Researcher: The target is a RES domain-containing protein from Bacteroidota, possibly one domain of it: MHIYRIAQESFAMDLSGKGAWMNGGRWNSEGRFSLYASASRALALLEILAHAPAKMLTVKPYILLTLEVADTVQTEQIFPEMLPADWEVSESAQTTAQLGDRFLKRGEALLLMVPSVIMPEERNYVLNPLHADMKKVKIVHQRRVVFDKRLF

The starting minibinder is: DAYRAVRRAIRRGDFEAIVEIMRDHLSPDQDSELQVEILAELIENPEARRAMKEQYRDEDPFDDF

Predicted complex (target, then binder):
Amino acid sequence: MHIYRIAQESFAMDLSGKGAWMNGGRWNSEGRFSLYASASRALALLEILAHAPAKMLTVKPYILLTLEVADTVQTEQIFPEMLPADWEVSESAQTTAQLGDRFLKRGEALLLMVPSVIMPEERNYVLNPLHADMKKVKIVHQRRVVFDKRLF
Amino acid sequence: DAYRAVRRAIRRGDFEAIVEIMRDHLSPDQDSELQVEILAELIENPEARRAMKEQYRDEDPFDDF
């Protein structure tokens, strides 16, 4: 299967999840290695536009990665029905981070499939970089992303 | 040993090596949280953590969707 990630060029090839470890994320607490990807290129673009400062997107080069993951890897899923009604607000990030931390601590699956706040019918993925199957994740395509000014 | 290799990787800021060593030397049957906590203590030193954050301040801080 293919999943997609947009990251700054200087660390795009680093799949350790150091960014999430350093800063935390919606689905991980600070200090947890995790790597975020989206089910589509369009969703990956929407996610970075929603979260990154426009100034940074216009002055730094970004790479769109295509990650190939073996279909045999284990995947866990969080359905929207499992979440509190207010899970989508930024102030509720502790709840989603606790769920992601549990997935990362268990270490049973490589992937956690999660709902997108921006496009609730679509899915993002959290990869566990410490999982043995992380070696089955390959970068199979990459290109620079040009952010059209009309997207700001 | 793995601990010495991890400490060298931490001093270099080599996150790929840190994760690879942890992955290769942490059993799924072991409490990996303890190993992560030990590594966090090694790099949670206030001066070292501040220096690492400053070194990587231009990285995408919004890897959190």
């Amino acid at each position: 299967m293919h999943i997609y990630r947009i990251a700054q060029e200087s660390f795009a090839m680093d799949l350790s999840g150091k960014g999430a470890w350093m800063n935390g994320g919606r689905w991980n607490s600070e200090g947890r290695f995790s790597l975020y990807a989206s089910a589509s290129r369009a969703l990956a673009l929407l996610e970075i536009l929603a979260h990154a400062p426009a100034k940074m997107l216009t002055v730094k080069p970004y790479i769109l990665l295509t990650l190939e993951v073996a279909d045999t890897v284990q995947t866990e899923q969080i359905f929207p029905e499992m979440l509190p009604a207010d899970w989508e607000v930024s102030e509720s990030a502790q709840t989603t981070a606790q769920l992601g931390d549990r997935f990362l601590k268990r270490g049973e699956a490589l992937l956690l499939m999660v709902p997108s706040v921006i496009m609730p019918e679509e899915r993002n993925y959290v990869l566990n970089p410490l999982h043995a199957d992380m070696k089955k994740v390959k970068i199979v395509h990459q290109r620079r992303v040009v952010f059209d000014k009309r997207l700001f | 040993d793995a601990y010495r290799a991890v400490r060298r990787a931490i001093r270099r800021g080599d996150f790929e090596a840190i994760v690879e060593i942890m992955r290769d030397h942490l059993s799924p049957d072991q409490d990996s949280e303890l190993q992560v906590e030990i590594l966090a203590e090694l790099i949670e030193n206030p001066e070292a953590r501040r220096a690492m954050k400053e070194q990587y301040r231009d990285e995408d801080p919004f890897d959190d969707f």

Modeller: All structures and binding verdicts here come from computation, not from measurement.

Researcher: What does E16N/P61L/D64G do? Binder E16 lies against the target's like-charged D14, while in the binder's tail P61 grazes target N23 and D64 rests on target G25.

Modeller: Computed binding is about the same, so the starting design remains the current lead. N16 meets target D14 without the repulsion, L61 contacts target F11 and K18 and hydrogen-bonds through its backbone to N23, and G64 makes little contact. Binder E59 loses its salt bridge to target K18, so gains and losses may cancel.

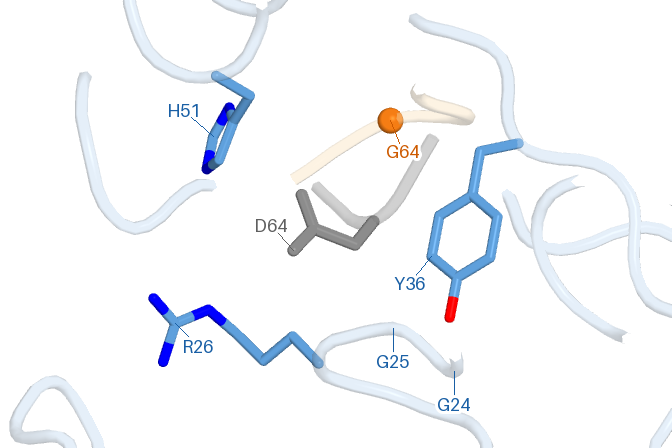
D64G near target G25, Y36 and H51, with the old side chain gray, the new residue orange and target residues blue. In every panel, a dashed line is a polar contact in that particular model; the discussion ignores those that don't recur across predictions.

Researcher: And E59D alone? Besides pairing with target K18, E59 touches F11.

Modeller: Predicted binding holds level, and the change is not kept. The shorter D59 still touches target F11 but trades the salt bridge for a hydrogen bond from its backbone to Q8. Binder D24 also pairs with target K135, which may help compensate.

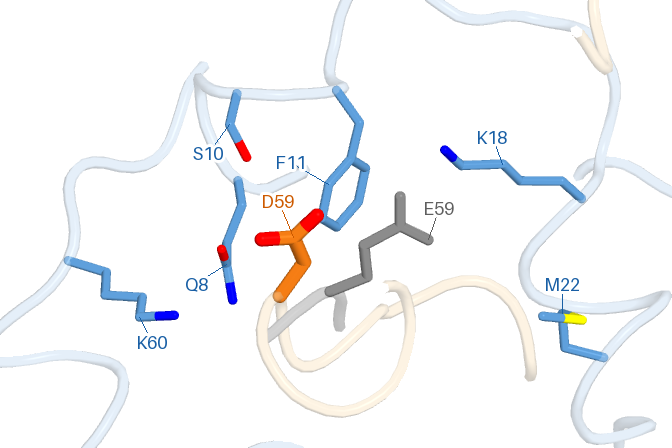
E59D with target Q8, F11 and K18.

Researcher: What about F15A/D63H? F15, in binder helix 2, sits against target K18, W21 and F33, and D63 forms a salt bridge with target R5.

Modeller: This mutant is less likely to bind, by the model. It cannot be placed reliably, so its contacts are unknown. Losing either the aromatic ring or the charge pair could be responsible.

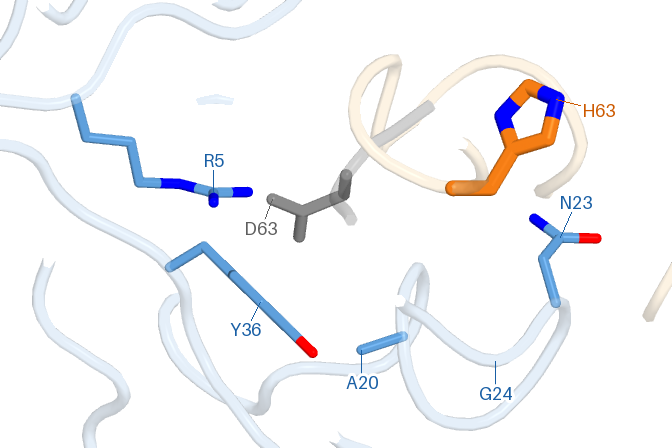
D63H in superimposed binders, near target R5 and Y36.

Researcher: How does V36D/R57G fare? Neither V36, in binder helix 3, nor R57, in the tail, touches the target consistently.

Modeller: The modelled interface improves, making this the current lead. D36 forms a salt bridge with target K105, while G57 stays unengaged. Binder D24 pairs with target K135, and binder L39 and L42 reach target F33, though binder R23 loses its hydrogen bond to target P129. An acid facing a lysine plausibly helps, but a more flexible tail might too.

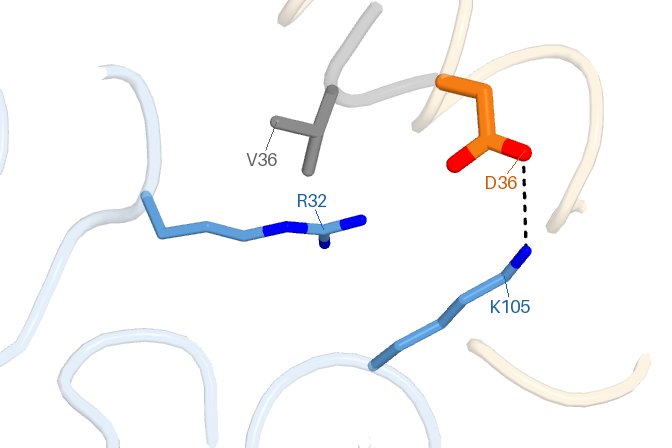
V36D in superimposed binders, with target R32 and K105.

Researcher: And R23F/D63W? R23, in binder helix 2, lies along target L130, H131, A132 and K135. D63 pairs with target R5 and touches G19.

Modeller: Computed binding goes down sharply, and no dependable binding arrangement emerges. Bulky aromatics probably substitute poorly for one or both of these charged residues.

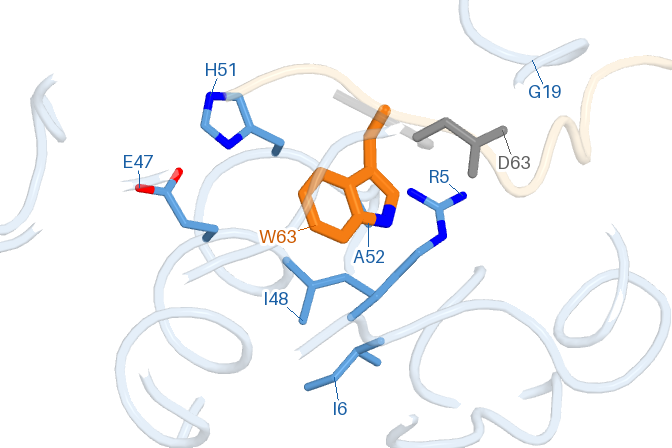
D63W with target R5, G19 and H51.

Researcher: What happens with E16D/D36P? E16 is beside target D14, and D36 pairs with target K105.

Modeller: The pair is predicted to impair binding severely, leaving the binder's position too uncertain to read contacts. Proline removes the charge and could disrupt helix 3. That seems more drastic than shortening an acid, although this mutant cannot separate the two.

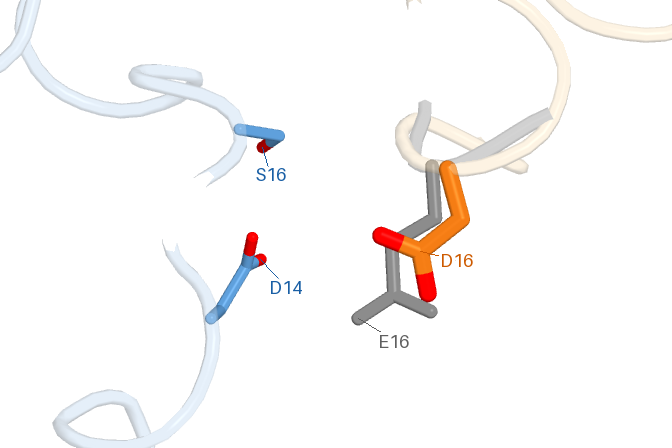
E16D beside target D14 and S16.

Researcher: What about D31S? D31, in binder helix 3, has no lasting contact with the target.

Modeller: It is predicted to strengthen binding greatly and joins the current lead. S31 only brushes target L130. Binder R23 regains its hydrogen bond to the target's P129 backbone and its contact with M134, and binder F15 reaches target M22. Meanwhile, binder D36 leaves target K105, and binder L39 and L42 leave target F33. These contacts hardly explain so large a gain, though removing a charge near a hydrophobic leucine may let the binder settle better.

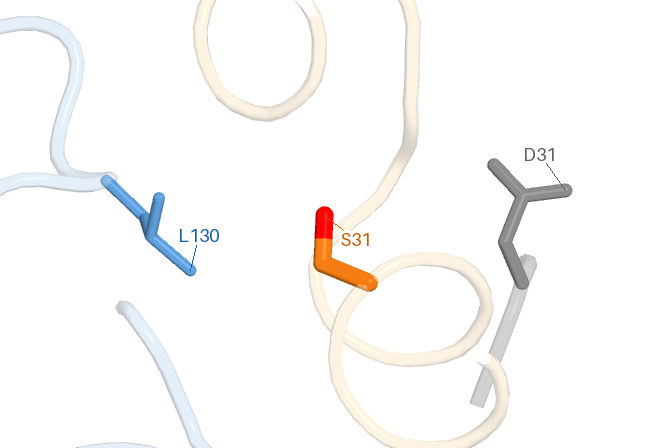
D31S in superimposed binders, near target L130.

Researcher: And F15I/S31V/L39N? F15 now touches target K18, W21, M22 and F33, S31 skims target L130, and L39 meets target E30.

Modeller: The modelled interface deteriorates. I15 misses target M22, V31 still only skims L130, and N39 hydrogen-bonds to target W21 and the G31 backbone. Binder I18 slips off target F33, and binder R23 loses its bond to target P129. The new polar bonds may not repay the poorer hydrophobic fit, but no single change can be blamed.

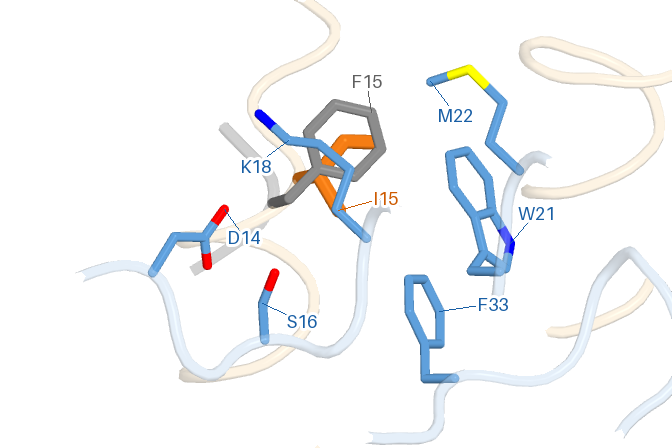
F15I among target K18, W21, M22 and F33.

Researcher: What does M52A do? M52, in binder helix 4, leans on target W21.

Modeller: Computed binding goes down. A52 no longer reaches target W21 and only grazes M22. Binder K53 and Y56 move against that methionine, though K53 loses its hydrogen bond to the backbone there. Covering the tryptophan probably takes a longer nonpolar side chain.

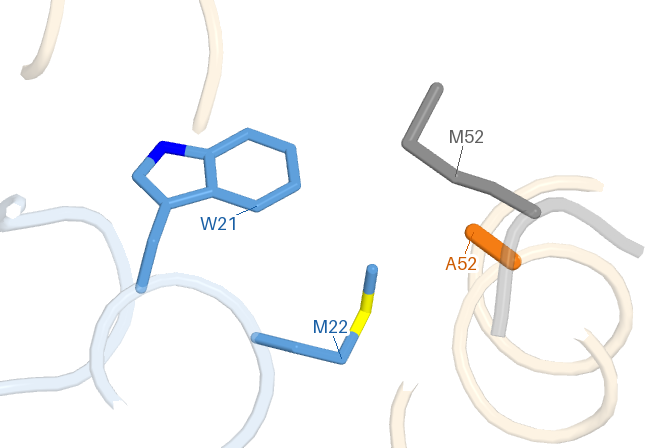
M52A with target W21 and M22.

Researcher: How about R23K/D36S/D63S? R23 bonds to the target's P129 backbone and lines L130, H131, A132 and M134. D36 now pairs with target R32, and D63 pairs with target R5 and touches Y36.

Modeller: By the model, this mutant is far less likely to bind. K23 keeps only target L130 and H131, S36 hydrogen-bonds to target R32, and S63 bonds to the target's I6 backbone. Lysine lacks arginine's broad hydrogen-bonding head, and the serines give up salt bridges. Any of these losses could matter.

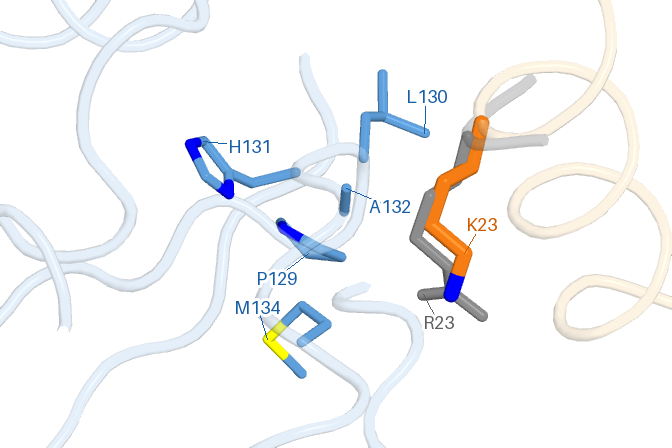
R23K with target P129, L130, H131, A132 and M134.

Researcher: And K53N/D64L? K53, in binder helix 4, pairs with target E30 and bonds to the target's M22 backbone. D64 lightly touches target G25, R26 and H51.

Modeller: There is little difference in predicted binding, so the current lead stands. N53 loses both bonds. L64 settles against target G19, A20, G25 and Y36, with a backbone-to-backbone hydrogen bond to R26. A better-seated tail may offset the lost lysine.

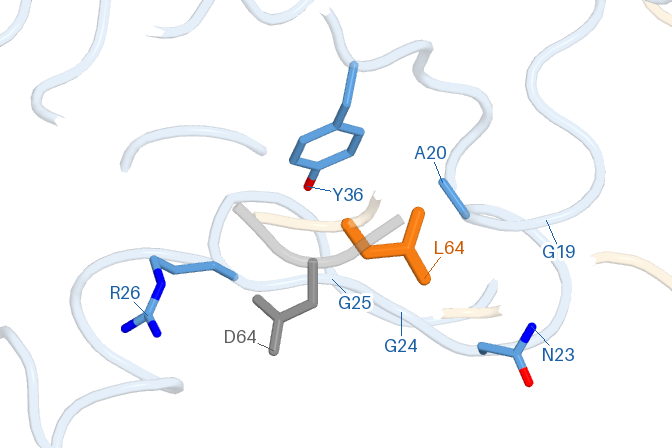
D64L among target G19, A20, G25, R26 and Y36.

Researcher: What does D64Q do alone at that loosely held position?

Modeller: Computed binding is essentially unchanged, and D64 stays. Q64 contacts target A20, G25 and Y36 and makes the same backbone bond to R26. Binder F65 shifts from target Y36 to H51, so the tail may simply be exchanging contacts.

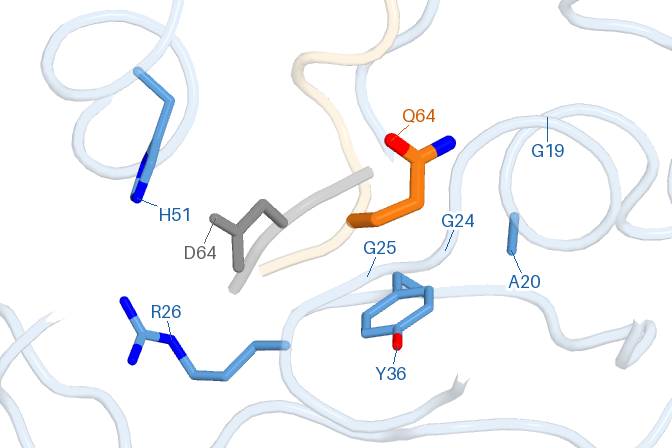
D64Q with target A20, G25, R26 and Y36.

Researcher: And Y56F? Y56, in binder helix 4, hydrogen-bonds through its backbone to target K18.

Modeller: The modelled interface is about as good as before, and the change is left out. F56 keeps the bond, which needs no side-chain hydroxyl, and binder D58 gains a salt bridge to target K18. The hydroxyl appears dispensable.

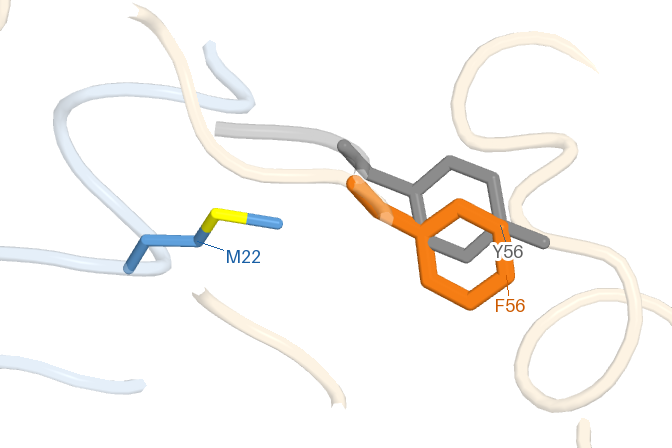
Y56F beside target M22.

Researcher: What about E16D/I18A/D64N? E16 lies against target D14, I18 touches target F33 from binder helix 2, and D64 brushes target G25, R26 and H51.

Modeller: Together they are predicted to improve binding, and all three enter the current lead. D16 no longer presses on target D14, although the charges remain close. A18 leaves target F33, which binder M22 now touches. N64 contacts target A20 and Y36 and hydrogen-bonds to the backbones of G24 and R26. Binder I10 also reaches target W21. Either a reseated helix 2 or the bonded tail could explain the gain.

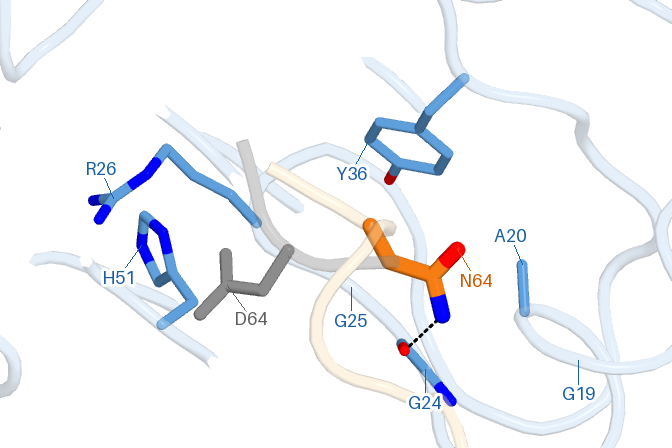
D64N with target A20, G24, R26 and Y36.

Researcher: How does R23Y/S32V fare? R23 bonds to the target's P129 backbone and stretches from L130 to K135. S32, in binder helix 3, hydrogen-bonds to target R32.

Modeller: This mutant is predicted to weaken binding greatly. Y23 retains target H131, A132 and K135 but loses P129, L130 and M134. V32 bonds to target R32 through its backbone and touches K105, while binder Q35 and L39 lose their packing against target R32 and G31. Both helices seem less well seated, so either change could be at fault.

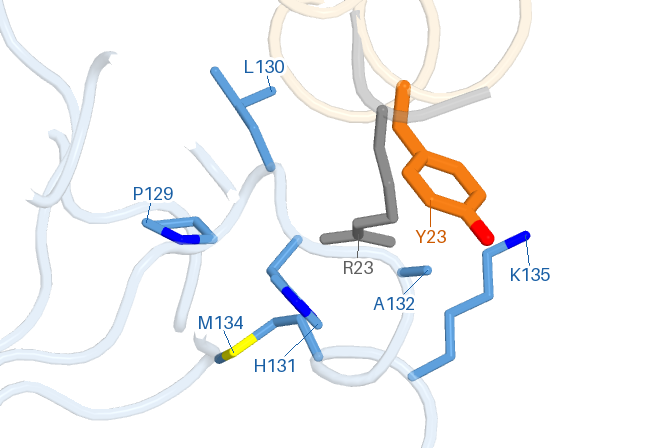
R23Y with target P129, L130, H131, A132, M134 and K135.

Researcher: And D60T/P61K in the tail? D60 grazes target Q8, F11 and Y62, and P61 rests on target N23.

Modeller: Computed binding hardly moves, and neither change is kept. T60 contacts target F11 and G19, K61 stays against target N23, and binder F65 loses a backbone hydrogen bond to target W27. These loop positions appear tolerant.

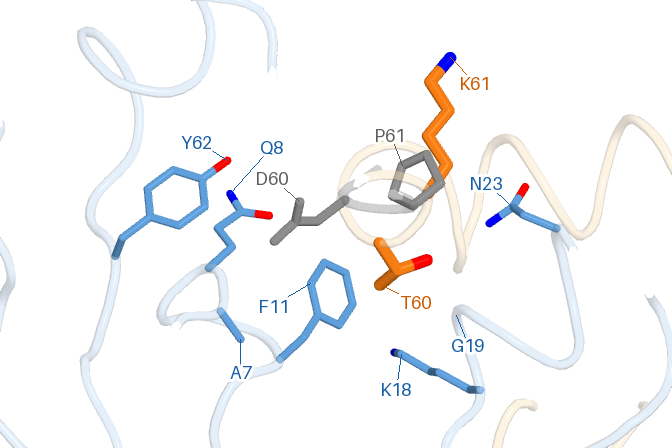
D60T/P61K with target Q8, F11, G19 and N23.

Researcher: Which design is best overall?

Modeller: The one carrying E16D/I18A/D31S/V36D/R57G/D64N. Its interface is modelled with confidence, and its predicted binding is far better than the starting design's.

Its sequence is: DAYRAVRRAIRRGDFDAAVEIMRDHLSPDQSSELQDEILAELIENPEARRAMKEQYGDEDPFDNF

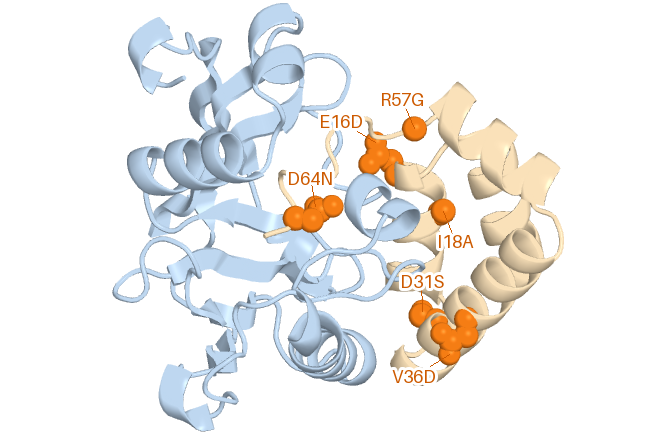
The whole final complex, with the target pale blue, the binder pale orange and side chains that differ from the start as orange spheres.

Researcher: What does this target want from a binder?

Modeller: The predictions favor hydrophobic cover for target W21, F33 and L130, supplied by binder I10, F15, V19, M22, L42 and M52. Around that, they favor binder R23 along the target's P129 to K135 stretch, acids at binder 36 and 63 facing target R32 and R5, and basic residues at binder 49 and 53 near target E30. In the tail, F62 and F65 lie against target H51, and N64 bonds to target backbone.

The clearest preferences, from single changes, are serine over aspartate at binder 31 and methionine over alanine at 52. Binder positions 56, 59, 60, 61 and 64 look more forgiving. The predictions discourage shrinking binder F15, replacing R23 even with lysine, removing the acid at 63, or putting proline at 36, though each of those warnings rests on mutants with several changes.